The target is a DUF985 domain-containing protein from Fibrobacter: MTAQIPEQLILNAKRECMHACPPIPNDPALVAELSEEEAYEAAKGQEFGMYLFTSACWRKYVGTWEIKDGKFYLIKLEGKYKLLKDEPVHATWVTGTIVVPQGEMVHYIHMGFSSIYEKELHIKIEAGMVVEQKVIDNADKIKEYSESGGFWF

The starting binder is a nanobody, numbered sequentially along its chain: EVQLLESGGGEVQPGGSLRLSCAASGFTVGLHIMSWYRQAPGKQREWVSTIDWLGNTHYAESVKGRFTISRDNAKNTLYLQMSSLRAEDTAVYYCATSRTFYLPPPPHIPFDYWGQGTLVTVKP

The two are predicted to dock like this:
Amino acid sequence: MTAQIPEQLILNAKRECMHACPPIPNDPALVAELSEEEAYEAAKGQEFGMYLFTSACWRKYVGTWEIKDGKFYLIKLEGKYKLLKDEPVHATWVTGTIVVPQGEMVHYIHMGFSSIYEKELHIKIEAGMVVEQKVIDNADKIKEYSESGGFWF
Amino acid sequence: EVQLLESGGGEVQPGGSLRLSCAASGFTVGLHIMSWYRQAPGKQREWVSTIDWLGNTHYAESVKGRFTISRDNAKNTLYLQMSSLRAEDTAVYYCATSRTFYLPPPPHIPFDYWGQGTLVTVKP
């Protein structure tokens, strides 16, 4: 399994990589699934282009999300799915934790979002509302990975 | 509070079929990665199958073609349809999920929540 193209997060007017994949809504008034031909044509004008249809993107889309005024929004989809709204959609269907890597990458892992950074910003979302943010120092995780010879259990 | 409750296990003859259910509460099954694992006596827990929020399914080679993972979002329930059962399929079967939206390969997903399991016994 290849390392994956991250979701994108706009946080404090800055674009960050998001090492989490919140679900997109299963609502045809909000999101359309494109035919293979439509998706290929749309990808020609999109940031990630044809990489969206490689092993680096098994989900065949990349979302751009935003945190603004304590709320979590979906603002753009690229690839096989198209957002049918021109304005940000409050992501009320999302409850869970999203992860933003911070600092330097210490261990590259060619699998999903598994590469280990010095720190992680964890943002807890409840029904589209930001309820907690905290920075996790990965010092112990880095030590455990190094001592395990590169295996996690 | 997240809870997962497996059911549908039992004794079956080789070549038989069973359908396992995992009733979920405290979260929406269709919005999360859901997996089945199994653990035979004296062995490590083994990944069986995964379904993601897009409906994509993945299977361990040992069960591919014989097992089918599915879900019913209206009932908030995950299923595992098992057919062509063999003695080596005897195990306690668990369903699992996470509140963190990870995207690793299925065998290494760091799941936070597990059911108590349901026993499947395939007679010799």

Every structure and binding effect that follows is predicted by computation, and none has been measured.

## F101L

Does predicted binding rise after F101L? No, it falls against the starting design, our baseline. In the binder's CDR3, F101 nestles between target residues A20 to P23 and V94 to G96, while its backbone hydrogen-bonds to those of C21 and T97. Leucine keeps these bonds but packs only against P22, G96 and T97. The site appears to need more filling than leucine supplies.

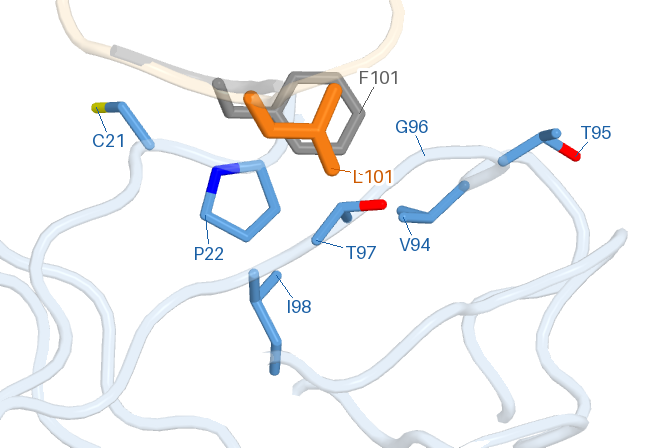
F101L, with the old side chain gray, the new one orange, and target residues including C21, P22 and T97 blue. The close-ups each come from a single predicted structure, whose polar contacts are dashed; a bond that most other predictions lack is treated as absent in the text.

## W53L

Is W53L deleterious to binding? Yes, the prediction is that it is severely so. The binder's W53, in CDR2, rests on target C21 and P23 and hydrogen-bonds to Y61. With leucine, the binder cannot be placed reliably. Losing both the broad ring and its hydrogen-bond donor is a likely cause.

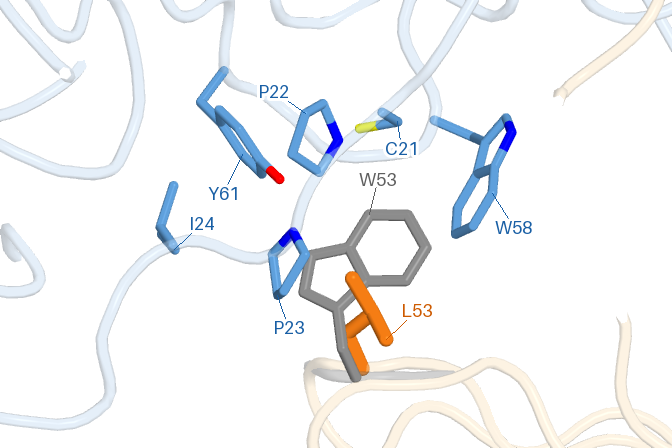
W53L laid onto the baseline pose, beside target C21, P23 and Y61.

## L31V

How does L31V look for binding? Poor; modelled binding deteriorates. L31, in the binder's CDR1, lies against target P23 and W93, whereas valine only grazes P23. Binder L54 also loses its contact with target Y61. Valine is still hydrophobic, but seems too short to span the gap.

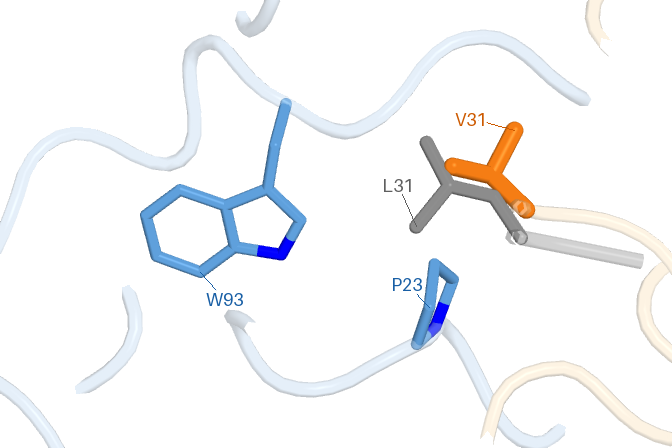
L31V with target P23 and W93.

## F101R

Would we regret ordering F101R? Probably; predicted binding gets much worse. Phenylalanine's snug fit between the target's P22 loop and G96 strand gives way to no dependable arrangement. Arginine would bring a charge into largely nonpolar surroundings, where little is likely to repay the cost of shedding its water.

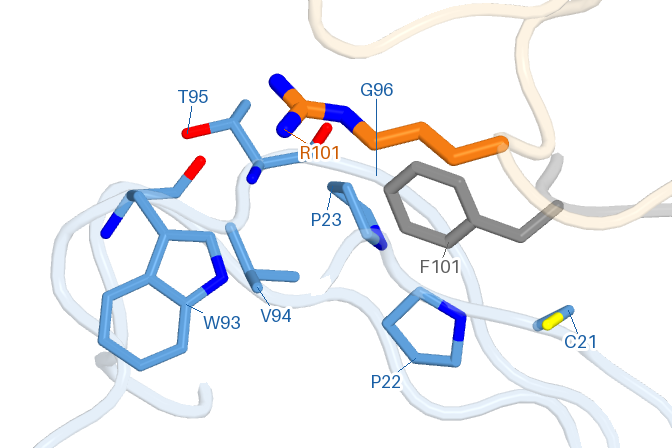
F101R overlaid on the baseline pose, among target C21 to P23 and W93 to G96.

## N56Y

Is N56Y an upgrade? No, it computes as a large downgrade. The binder's N56, in CDR2, only brushes target W58, yet tyrosine leaves the whole complex uncertain. The bulky ring may crowd this edge of the interface, but the contacts do not explain so large a loss.

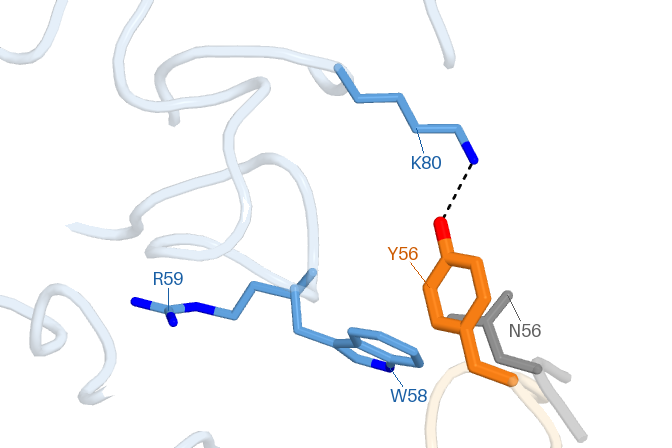
N56Y near target W58, R59 and K80.

## F101G

True or false: with F101G, the binder is expected to bind less well than the baseline. True, and by a wide margin. Glycine removes the whole side chain that lies against target P22, P23 and V94, and no convincing complex emerges. Its backbone could still hydrogen-bond, but that evidently falls short, and added flexibility may hurt too.

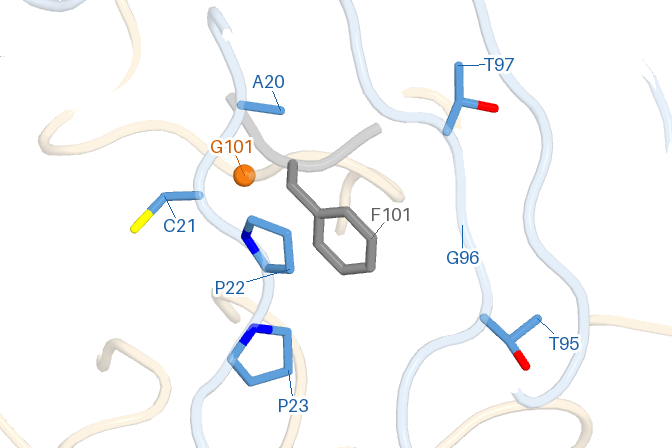
F101G set on the baseline pose, with target A20 to P23 and T95 to T97.

## H32Y

Does predicted binding rise after H32Y? Yes, it rises. H32, in the binder's CDR1, hardly reaches target T95, while tyrosine hydrogen-bonds to that residue's backbone. Binder P104 also gains a contact with target W58. The longer side chain plausibly carries its hydroxyl to a partner that histidine cannot engage. H32Y joins the baseline.

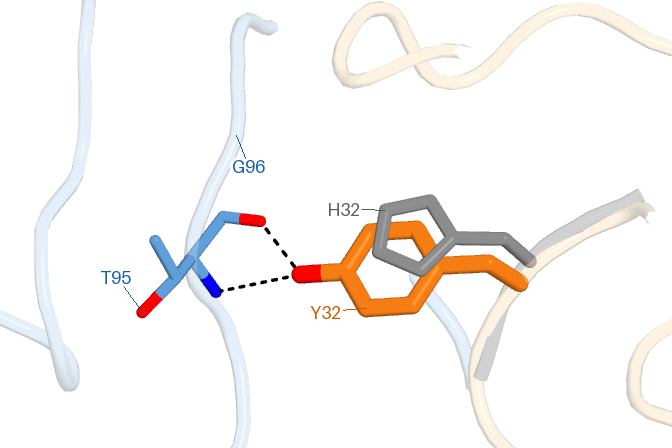
H32Y beside target T95 and G96.

## Y32F

Is Y32F deleterious to binding? Yes, heavily so in the prediction, compared with the new baseline. Phenylalanine lacks only the hydroxyl, and the hydrogen bond to target T95 dwindles to a glancing touch. Target W58 also loses contact with binder D52, W53 and L103, though it gains P105. This points to the hydroxyl as the source of tyrosine's advantage, and Y32 stays.

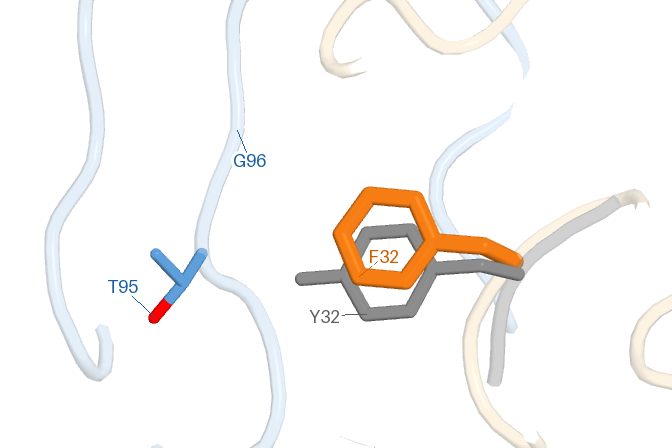
Y32F beside target T95 and G96.

## L103V

How does L103V look? Unpromising, as computed binding weakens. In the binder's CDR3, L103 touches target Q4, C21, W58 and F113. Valine holds on to C21 and F113 alone. As at binder position 31, reach seems to matter along with hydrophobicity.

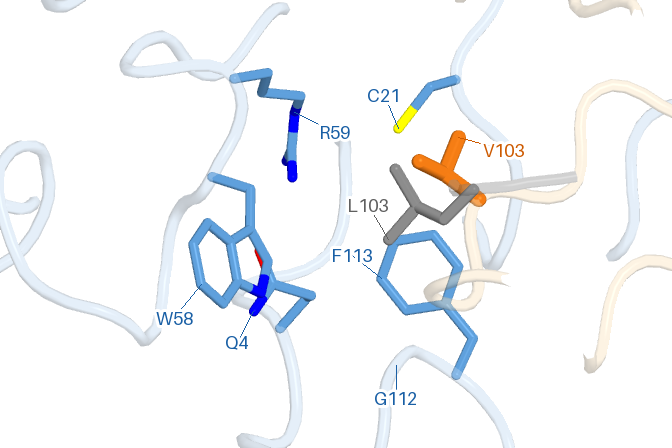
L103V among target Q4, C21, W58 and F113.

## F101P

Is F101P an order we would regret? Very likely, since expected binding drops sharply. Baseline F101 packs along target A20 to P23 and V94 to I98, but the mutant finds no trustworthy position. Proline lacks both the aromatic ring and a backbone NH, so it probably disrupts the backbone pairing with target C21 and T97 as well as the packing.

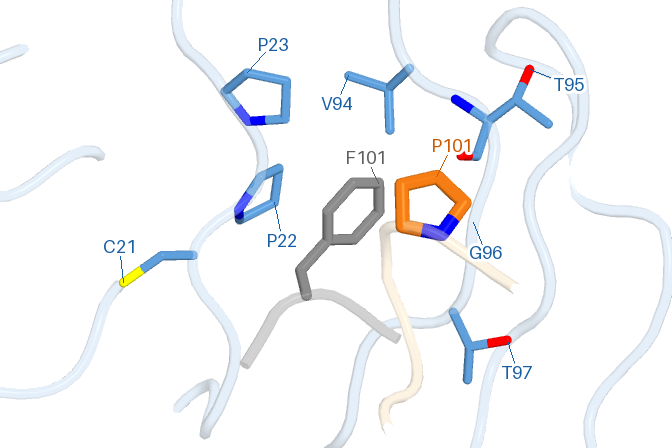
F101P laid onto the baseline pose, between target C21 to P23 and V94 to T97.

## T100H

Is T100H an upgrade? No, more of a sidegrade, with predicted binding about the same. The binder's T100, in CDR3, skims target T97, and histidine settles against it more fully. Added contact need not bring a net gain, and the baseline keeps threonine.

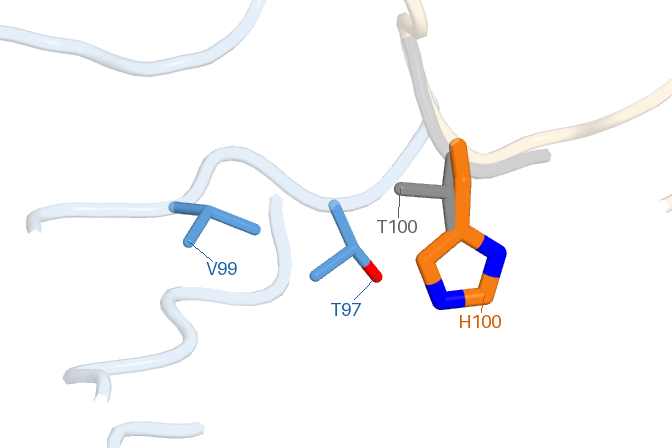
T100H with target T97 and V99.

## F101S

True or false: F101S leaves modelled binding below the baseline's. True, far below. The ring's contacts around target P22 and G96 are replaced by no credible fit. Serine is small and polar, so it would presumably leave this hydrophobic space mostly empty.

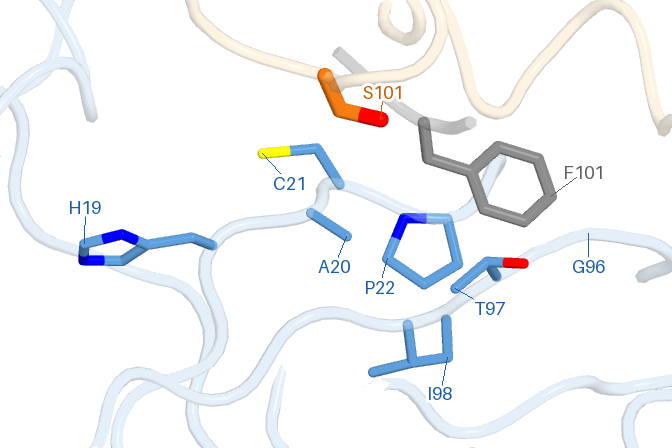
F101S near target H19 to P22 and G96 to I98.

## W53D

Does binding rise after W53D? No, it is predicted to fall steeply. In this baseline, binder W53 leans on target C21, P23 and W58 and bonds to Y61; with aspartate, the docking is unresolved. Both nonpolar leucine and charged aspartate fare badly, suggesting that tryptophan's combination of a large flat face and an NH is what suits the site.

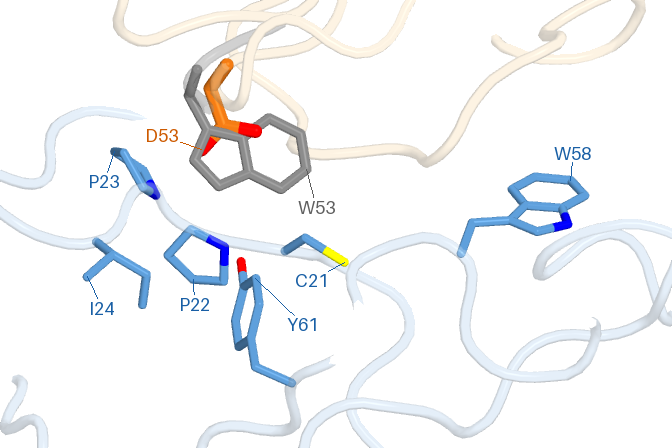
W53D with target C21, P23, W58 and Y61.

## F101A

Is F101A deleterious? Yes, computed binding suffers greatly. No reliable complex is found, so there are no new contacts to read. Alanine is nonpolar, but a methyl group is unlikely to bridge target P23 and V94 as phenylalanine does.

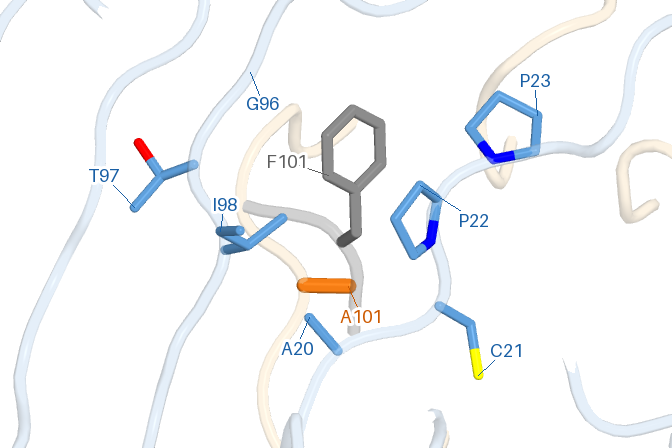
F101A overlaid on the baseline pose, with target A20 to P23 and G96 to I98.

## F101N

How does F101N look for binding? Very poor, according to the prediction. The binder loses its well-defined seat between target C21 and T97. Asparagine is roughly leucine's shape yet does worse, which suggests that polarity carries a penalty here beyond the loss of size.

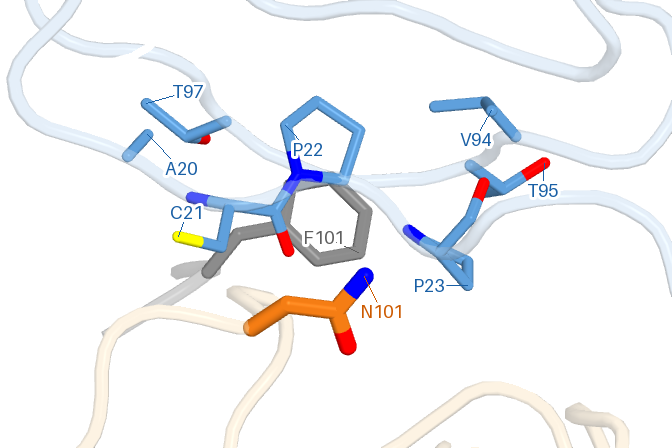
F101N set on the baseline pose, near target A20 to P23, V94 and T97.

## F101H

Would we regret ordering F101H? Probably; modelled binding becomes much weaker. Histidine keeps an aromatic ring, but yields no secure counterpart to phenylalanine's packing on target P22, P23 and V94. A smaller, more polar ring apparently cannot stand in, and F101 remains.

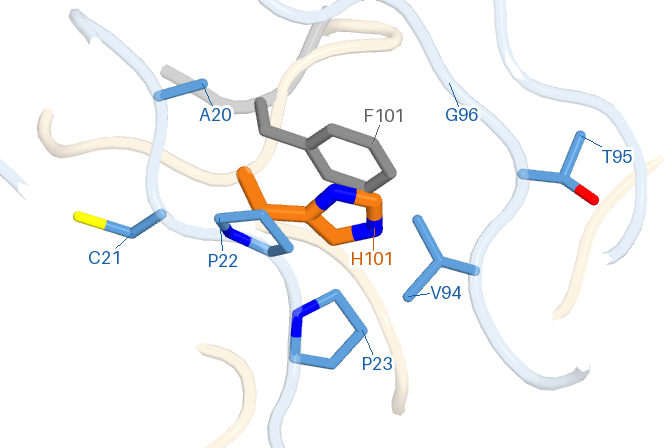
F101H among target A20 to P23 and V94 to G96.

## P104N

Is P104N an upgrade? Yes, a predicted upgrade, and it enters the baseline. In the binder's CDR3, P104 rests on target W58, whereas asparagine hydrogen-bonds to the backbone of target F113. Binder L103 gains its own backbone bond to F113 and a contact with R59, and binder T100 settles onto target T97. In exchange, binder W53 lets go of target W58, and binder F101 of target I98. Removing proline's constraint may let the loop pair with the target's backbone, though we cannot separate that effect from asparagine's own bond.

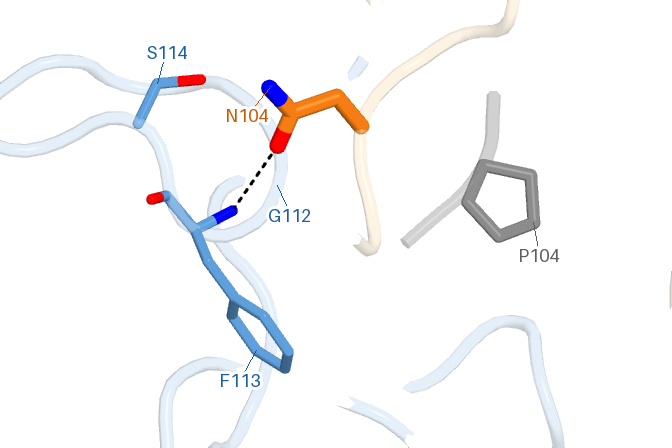
P104N, with the earlier binder laid onto the new pose, beside target G112, F113 and S114.

## What does this target want?

The best design carries H32Y+P104N and is predicted to bind far better than the start, with moderate confidence in its interface: EVQLLESGGGEVQPGGSLRLSCAASGFTVGLYIMSWYRQAPGKQREWVSTIDWLGNTHYAESVKGRFTISRDNAKNTLYLQMSSLRAEDTAVYYCATSRTFYLNPPPHIPFDYWGQGTLVTVKP

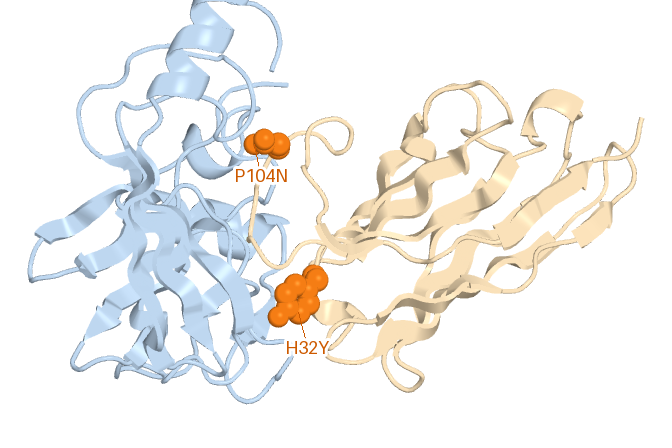
The final complex, with the target pale blue, the binder pale orange and the H32Y+P104N side chains as orange spheres.

The predictions favor large aromatic side chains around the target's C21 to P23 loop, supplied by binder F101 and W53. Every replacement tried at either position does worse, with leucine the least damaging at 101. At binder positions 31 and 103, they prefer leucine's reach to valine's.

Around that core, they favor hydrogen bonds to the target's backbone: binder Y32 to T95, R99 to T97, F101 to C21 and T97, and L103 and N104 to F113. Binder position 100 accepts threonine or histidine about equally. They argue against small, polar or charged residues at 101, against shrinking W53, against tyrosine at 56, and against removing the hydroxyl of Y32.